The target is a ubiquitin-like domain-containing protein from Endopterygota: MKIFIKVLQGDGCMIEVTESMKILDVKKQIENHLKVPLSQQTLVLLGRTLADDQTIGSYPKIKDGTKVHLVMKKPESLDEVLARFLHKYYSEKQTKLIVEKFMKDFHDKVKSLSLDDLERLAISYLNDENM

The starting binder is an antibody Fv: VH: QVQLVQSGAEVKKPGASVKVSCKASGYTFTEYILNWVRQAPGQGLEWMGWINAESGYEDYAQKVQGRVTMTADTSTSTAYMDLRSLRSDDTAVYYCARVHDEDFNGGLAVWGQGTTVTVSS VL: DIVMTQTPLSLSVTPGQPASISCKSSQSVIDGSGDNYLYWYLQKPGQPPQLLIYEVSKKASGVPDRFSGSGSGTDFTLKISRVEAEDVGIYYCMQTLDLKHTFGQGTKVEIK

Folding the sequences together gives this model.
């Protein structure tokens, strides 16, 4: 069956899908067609977010010609990611203080680094993922 | 029990701003777009926009574009509508609403109780 | 933007008599699947709106059989076969083809 992916700004695309395809597989096809990274994609049907681990067939409303909206995630800033993590362990007031001090220290350190220094640091962090 | 509970009534002067909250419970907050709809006294319903808590993306009606900001706080399951540069014709009841949870019917079936905002000199 | 136009804007009905409300959209509200994204709401005095009809003719849960919807494309009708006192309020049509919600002006239904 064919579904239409509508983007709020610009042209969408048409995707050929089967009932057994997962929403994640549809997002992979969208990444190929529209060059929108998988992690930034949210698919919305009639005001609801479609879940990655569900199949097309698990949504009875999806049929040939159905319009599904692609809503792109706003990228989180470093301070937002830190706050979300720290909320698990600290109060809101403590979290704000920790994030504020960390971001100041981080910016001060980054300001002192050369572009070459930043590149070396990034490579080092990527190599640590293989531990 | 799906619920949308809104903040209390506000009285404001022209040129001020107002921030109305909408606390969601009984469902996964990020699964649904949250809409804002207002109704001036004796007038019809006017859609203002929506916020998607999952993506952080929003869309606004043309009439309020540039004066409104809609946000969502997923840690408290609360959406906010901030309307700036208030005018007397912004006097209205403000509702948050989301779509029905069954059959993807697309209709706004879950409504907050409404928040009265009065803008007067 | 899609404009929704309701007629009449006010309706005074003897109890037990039928009522009919027209809604016209400035553009078709059909998607590529053939579904019409046209909805009807009732707002009773002092209450938020409540969904009556979705997708032109499908009744929301708990909606009495005396309510029916019809139409396609740009022309839609809500009918109440026998108006009861509890049906008093303002009726709105609404479309949501592109996640935007456009309401008609409303039709006030009163009992004579």
């Amino acid at each position: 069956m064919k579904i239409f992916i509508k983007v709020l700004q610009g042209d969408g695309c048409m995707i050929e899908v089967t009932e057994s395809m997962k929403i994640l597989d549809v997002k992979k096809q969208i990444e190929n067609h529209l060059k929108v990274p998988l992690s930034q994609q949210t698919l919305v049907l009639l005001g609801r977010t479609l879940a990655d681990d569900q199949t097309i067939g698990s949504y009875p409303k999806i049929k040939d010609g159905t319009k599904v909206h692609l809503v792109m995630k706003k990228p989180e800033s470093l301070d937002e990611v830190l706050a979300r993590f720290l909320h698990k362990y600290y109060s809101e007031k403590q979290t704000k203080l920790i994030v504020e001090k960390f971001m100041k220290d981080f910016h001060d350190k980054v300001k002192s680094l050369s572009l070459d220094d930043l590149e070396r640091l990034a490579i080092s962090y990527l190599n640590d993922e293989n531990m | 029990q799906v619920q949308l509970v809104q903040s209390g009534a506000e009285v404001k002067k022209p040129g001020a701003s107002v921030k109305v909250s909408c606390k969601a419970s009984g469902y996964t907050f990020t699964e649904y777009i949250l809409n804002w709809v207002r109704q001036a006294p004796g007038q019809g319903l006017e859609w203002m926009g929506w916020i998607n808590a999952e993506s952080g993306y929003e869309d606004y009606a043309q009439k309020v574009q540039g004066r409104v900001t809609m946000t969502a706080d997923t840690s408290t399951s609360t959406a906010y509508m901030d309307l700036r540069s208030l005018r007397s014709d912004d006097t209205a009841v403000y509702y948050c609403a989301r779509v029905h949870d069954e059959d993807f019917n697309g209709g706004l079936a879950v409504w907050g109780q409404g928040t009265t905002v009065t803008v007067s000199s | 933007d899609i404009v929704m136009t309701q007629t009449p804007l006010s309706l005074s009905v003897t109890p037990g008599q039928p009522a009919s409300i027209s809604c016209k959209s400035s553009q078709s509200v059909i998607d590529g699947s053939g579904d019409n994204y046209l909805y009807w709401y009732l707002q009773k005095p002092g209450q938020p709106p409540q969904l009556l009809i979705y997708e032109v003719s499908k009744k929301a849960s708990g909606v009495p059989d005396r309510f029916s919807g019809s139409g396609s494309g740009t022309d839609f009708t809500l009918k109440i076969s026998r108006v009861e006192a509890e049906d008093v309020g303002i009726y709105y049509c609404m479309q949501t083809l592109d996640l935007k919600h456009t309401f008609g002006q409303g039709t006030k239904v009163e009992i004579k």

The site is a sheet face where Leu8, Val44, Leu46 and Val71 offer a hydrophobic patch, bordered by the Gly47–Thr49 loop and several lysines. Binder residues are marked HC (heavy chain) or LC (light chain) and numbered sequentially along each chain; unmarked residues are the target's. All structures and outcomes here are computed, not measured. Each variant is compared with the baseline, the best design so far.

HC Trp50 contacts Leu8, LC Tyr37 contacts Leu46, LC Asp98 pairs with Lys67, and LC Leu99 rests on Val44 and His69. Does HC W50L with LC Y37W/D98H/L99I help or hurt binding?

Prediction: It hurts. LC Trp37 reaches Lys61, but the other substituted positions give up Leu8, Val44 and the Lys67 salt bridge. Any of these losses could contribute.

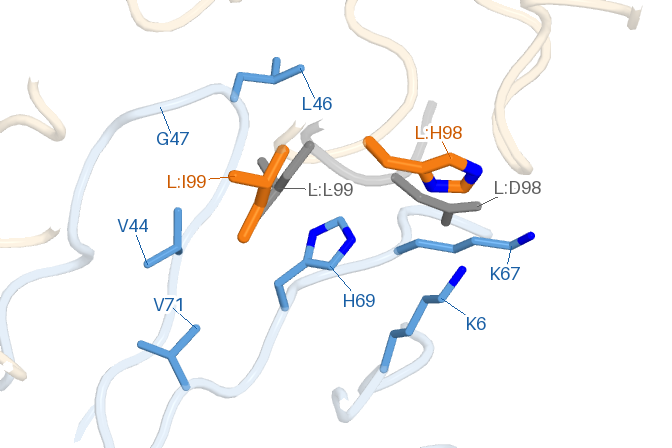
LC L99I/D98H near Val44, Lys67 and His69, with old side chains gray, new ones orange and target residues blue. These views use one predicted model apiece and draw its polar contacts as dashes; the description keeps to bonds found in a majority of the models.

HC Ile33 lies against Val44 and Gly47, sharing a backbone hydrogen bond with the latter. Should you expect HC I33N to boost binding?

Prediction: Yes, a boost is likely, and this becomes the baseline. The asparagine leaves Val44 but holds Gly47, while HC Asn52 gains a hydrogen bond to Thr49 and HC Tyr57 reaches Gln9. A polar side chain may suit this loop edge better.

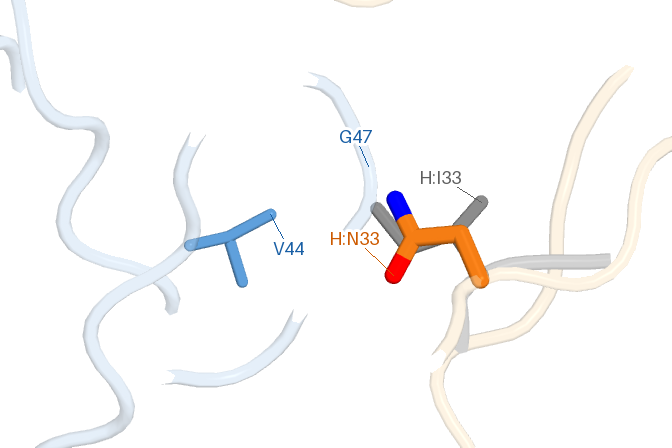
HC I33N beside Val44 and Gly47.

HC Asn33 holds Gly47, LC Asp35 pairs with Lys61 and Lys63, and LC Tyr37 contacts Leu46. Which way does HC N33Y with LC D35Q/Y37M shift affinity?

Prediction: Sharply downward. No reliable pose emerges, so added bulk near Gly47 and lost charge pairing are only possible causes.

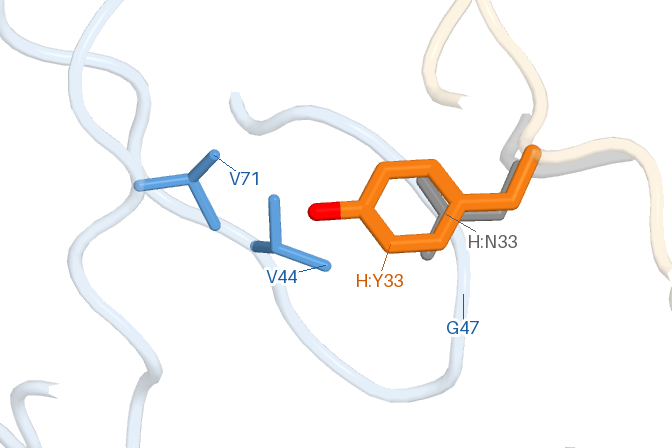
HC N33Y with Val44, Gly47 and Val71.

HC Glu31 forms a salt bridge with Arg48 and a backbone bond with Thr49, HC Asn33 meets Gly47, and LC His101 has no stable contact. Would HC E31G/N33F with LC H101F be preferred over the baseline?

Prediction: No, the baseline is expected to bind better. HC Phe33 reaches Val44, but the salt bridge disappears, as do hydrogen bonds from HC Asn52 to Thr49 and HC Tyr57 to Gln9. The extra packing apparently fails to compensate.

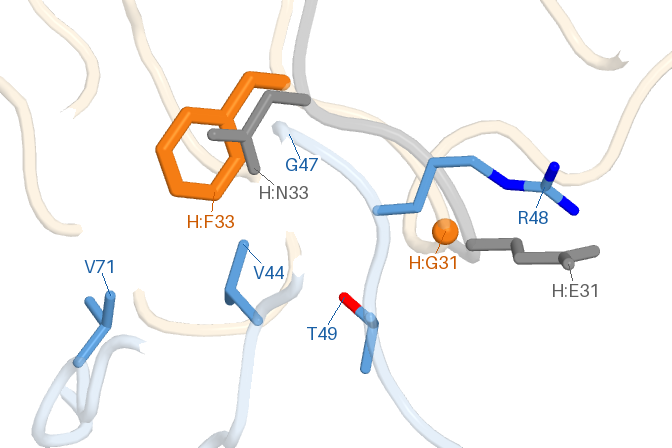
HC N33F/E31G near Val44, Gly47, Arg48 and Thr49.

HC Glu31 and LC Asp98 pair with Arg48 and Lys67, while HC Trp50 and LC Leu99 cover the hydrophobic patch. Is HC E31R/W50P with LC D98S/L99D the better binder?

Prediction: No, it is predicted far worse, and its placement is uncertain. Plausible causes include repulsion from Arg48, a proline distorting the binder, and a charge facing Val44.

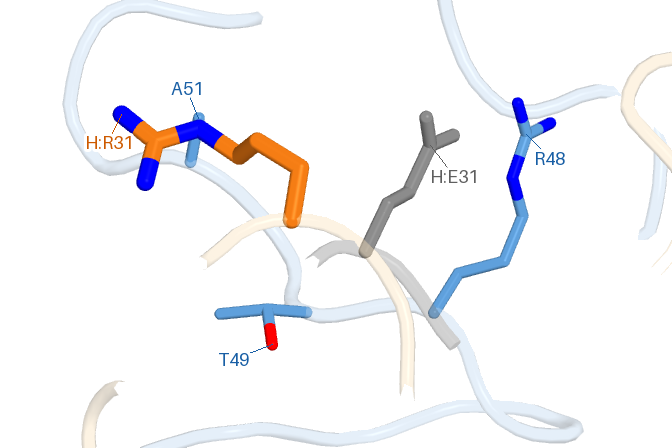
HC E31R beside Arg48, Thr49 and Ala51.

HC Asn105 has no lasting contact with the target. Is it true that HC N105G would impair recognition?

Prediction: Not true; recognition stays about steady, and the baseline is kept. The glycine grazes Leu46 and Lys61, while HC Phe104 loses Leu45, Arg48 and Tyr59. The contacts do not explain why this costs so little.

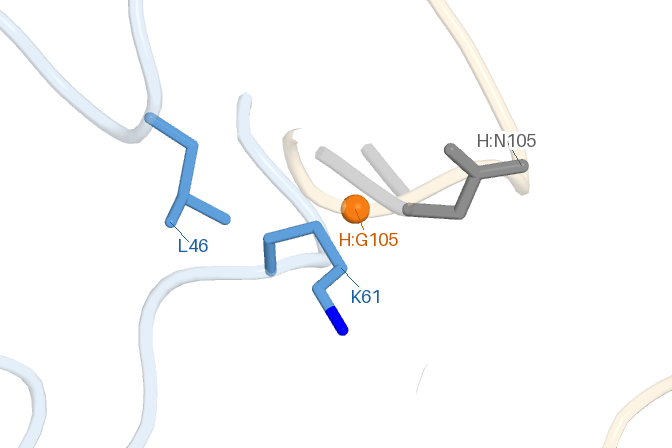
HC N105G near Leu46 and Lys61.

HC Thr30 bonds to Thr49, HC Asn33 to Gly47, and HC Tyr57 to Gln9 while covering Leu8 and Val71; LC Tyr37 contacts Leu46. Does HC T30A/N33G/Y57E with LC Y37V help or hurt?

Prediction: It hurts greatly, leaving no dependable pose. Replacing a ring with a carboxylate beside Leu8 and Val71 is one suspect, though no substitution is isolated.

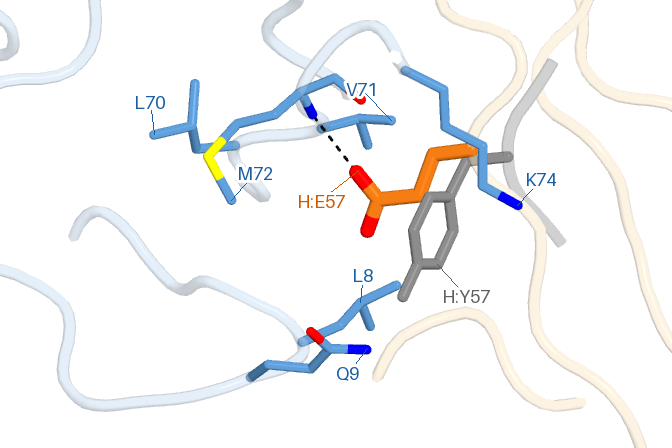
HC Y57E near Leu8, Gln9 and Val71.

HC Glu31 engages Arg48 through its side chain and Thr49 through its backbone. Should you expect HC E31G alone to boost binding?

Prediction: No, expect little change; the baseline stands. Glycine keeps the backbone bond and drops the salt bridge, which therefore seems dispensable. Charge pairs often barely repay the cost of shedding water.

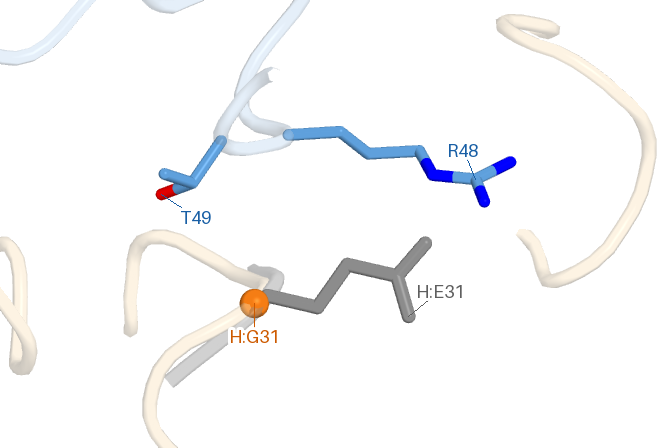
HC E31G beside Arg48 and Thr49.

HC Tyr32 and HC Asp101 hydrogen-bond to Arg48, and LC Asp35 pairs with Lys61 and Lys63. Which way does HC Y32H/D101E with LC D35L shift affinity?

Prediction: Downward; affinity likely drops. Both hydrogen bonds survive, but LC Leu35 finds no stable partner, LC Lys58 sits near the like-charged Lys61, and HC Glu31 loses its salt bridge. Poorer charge balance may be responsible.

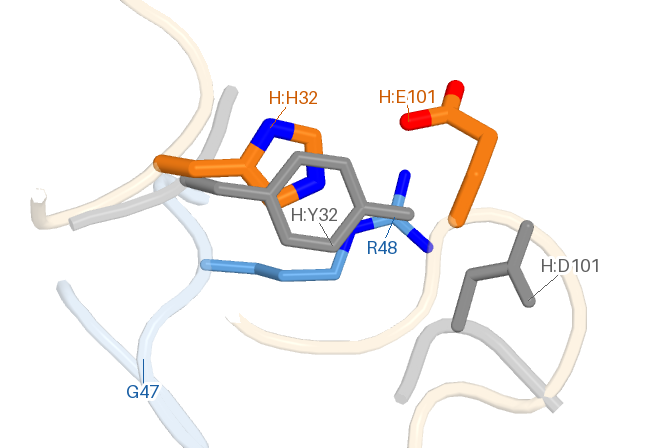
HC Y32H/D101E beside Gly47 and Arg48.

HC Glu31, HC Tyr32 and HC Asn33 line the Gly47–Thr49 loop, and HC Phe104 nestles among Leu45, Arg48, Tyr59 and Lys61. Would HC E31G/Y32F/N33W/F104D be preferred?

Prediction: No, the baseline is expected to bind far better. HC Trp33 adds contacts with Val44, Thr49 and Val71, but HC Asp104 only skims the surface, and HC positions 30 and 31 lose their backbone bonds to Thr49. Together, these losses probably outweigh the gains.

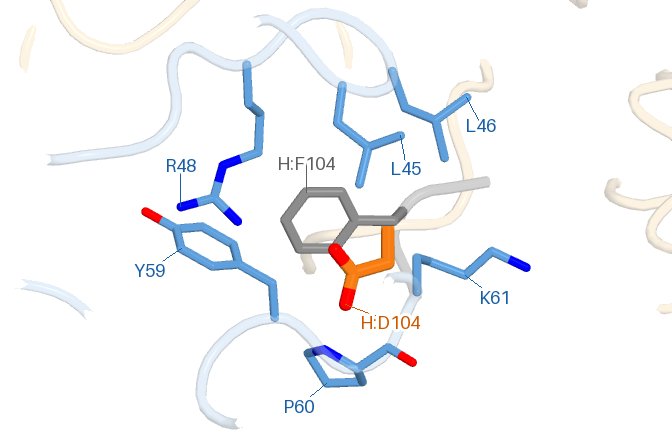
HC F104D among Leu45, Arg48, Tyr59 and Lys61.

HC Glu31 still pairs with Arg48, HC Ser55 touches Thr42 and Lys73 and bonds to the Lys74 backbone, and LC Ala60 has no stable contact. Is HC E31G/S55A with LC A60V the better binder?

Prediction: Yes, predicted better, and all three substitutions enter the baseline. HC Gly31 keeps its Thr49 bond, and HC Ala55 settles against Thr42 and Val71. Since HC E31G alone is neutral, the methyl group meeting Val71 is a plausible explanation, but LC A60V may also contribute.

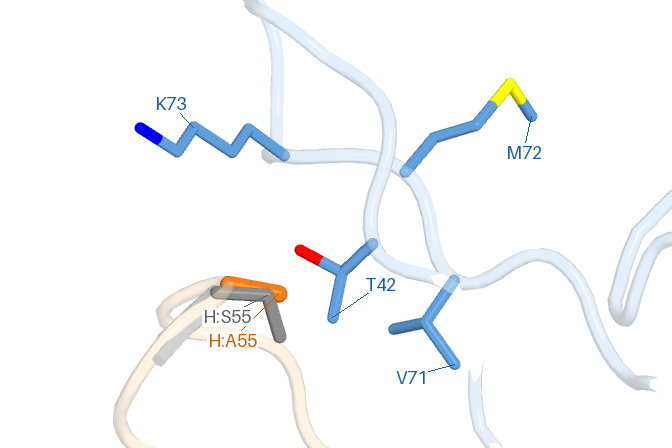
HC S55A near Thr42, Val71 and Lys73.

HC Tyr32 leans on Arg48, HC Asn33 holds Gly47, and LC Val60 lacks a steady partner. Is it true that HC Y32F/N33L with LC V60F would impair recognition?

Prediction: True, recognition is likely impaired. HC Phe32 keeps Arg48 and HC Leu33 adds Val44, but HC Asn52 loses its Thr49 bond, and HC Glu54 and HC Ala55 leave Thr42. That neighbouring binder loop may be seated less well.

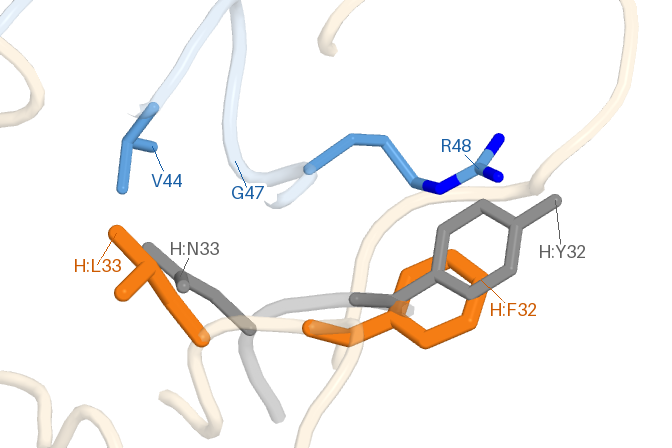
HC N33L/Y32F with Val44, Gly47 and Arg48.

HC Asn33 both touches Gly47 and bonds to its backbone. Does HC N33V alone help or hurt?

Prediction: It hurts greatly. Valine makes the same contacts, so they do not explain the drop. The amide may support the local structure in a way that a branched, nonpolar side chain cannot.

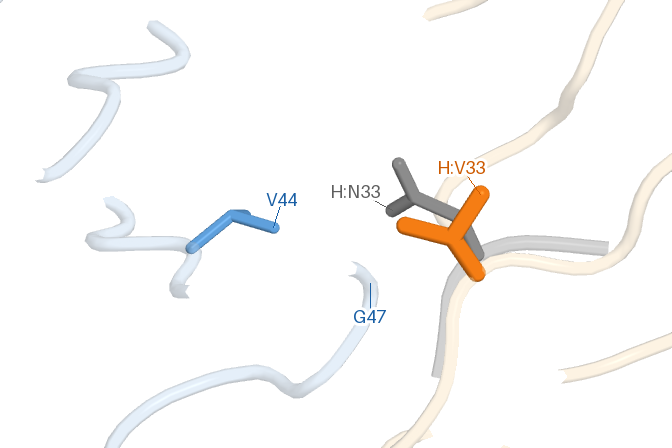
HC N33V beside Val44 and Gly47.

HC Asn105 still has no stable contact in the current baseline. Should you expect HC N105G to boost binding here?

Prediction: No, expect little change, and the substitution is set aside. Glycine brushes Leu46, HC Glu54 gains Thr49, and HC Phe104 again sheds Leu45, Arg48 and Tyr59, suggesting some tolerance in how this loop sits.

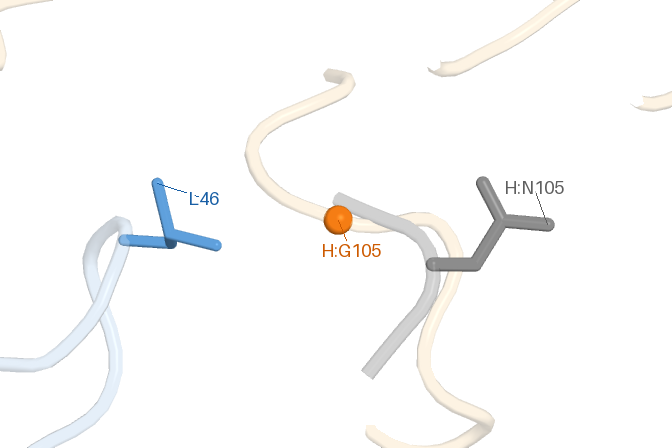
HC N105G near Leu46.

HC His100 has no steady contact, LC Gly32 and LC Ser33 bond to the Gly65 backbone, and LC Tyr37 rests on Leu46. Which way does HC H100G with LC G32N/S33V/Y37Q shift affinity?

Prediction: Upward; affinity likely rises, and this becomes the baseline. HC Gly100 takes over a backbone bond to Arg48 from HC Asp101. LC Asn32 lies against Lys67 and LC Val33 against Gly65 and Thr66, while LC Gln37 only grazes Leu46, which HC Phe104 now contacts. This repacking seems to outweigh losing the Gly65 bonds and the Lys63 salt bridge, though no single substitution can take the credit.

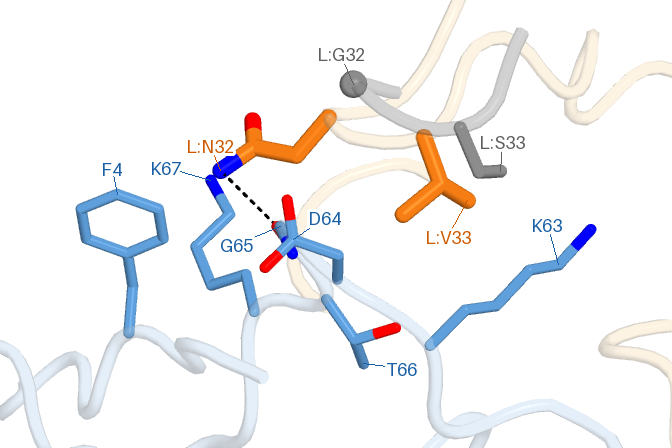
LC S33V/G32N near Gly65, Thr66 and Lys67, with the old binder laid onto the new pose.

This last variant is the best overall and is predicted to bind far better than the start. It carries HC E31G/I33N/S55A/H100G and LC G32N/S33V/Y37Q/A60V: VH: QVQLVQSGAEVKKPGASVKVSCKASGYTFTGYNLNWVRQAPGQGLEWMGWINAEAGYEDYAQKVQGRVTMTADTSTSTAYMDLRSLRSDDTAVYYCARVGDEDFNGGLAVWGQGTTVTVSS VL: DIVMTQTPLSLSVTPGQPASISCKSSQSVIDNVGDNQLYWYLQKPGQPPQLLIYEVSKKVSGVPDRFSGSGSGTDFTLKISRVEAEDVGIYYCMQTLDLKHTFGQGTKVEIK

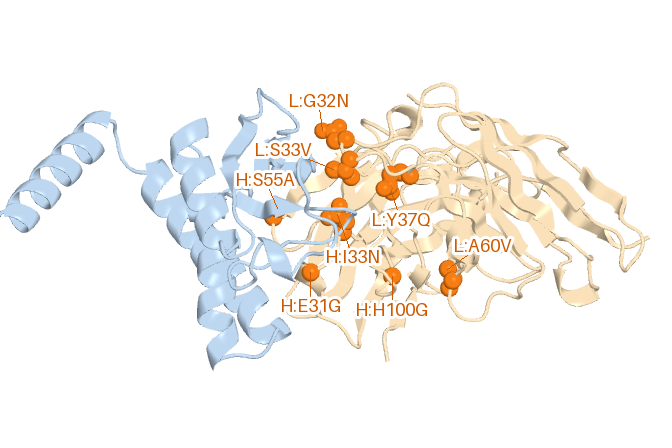
The final complex, with the target pale blue, the binder pale orange and side chains that differ from the start as orange spheres.

The predictions favor a binder that grips the Gly47–Thr49 loop through backbone hydrogen bonds, here from HC positions 30, 31, 33, 100 and 105, supported by HC Asn52. The clearest side-chain preference is asparagine at HC 33, which beats both isoleucine and valine, whereas HC 31 needs no side chain.

Around that loop, the favored design sets aromatic or aliphatic groups on hydrophobic surface: HC Tyr57 on Leu8 and Val71, HC Ala55 on Val71, HC Phe104 on Leu45, Leu46 and Tyr59, and LC Leu99 on Val44. Acids meet the lysines, with LC Asp35 and LC Glu55 at Lys61, LC Asp98 at Lys67, and HC Glu58 at Lys74.

The predictions argue against branched hydrophobic residues at HC 33. Less certainly, since the substitutions come in groups, they also disfavor rings there, removing the acids at LC 35 and LC 98, and placing charges at HC 57, HC 104 or LC 99.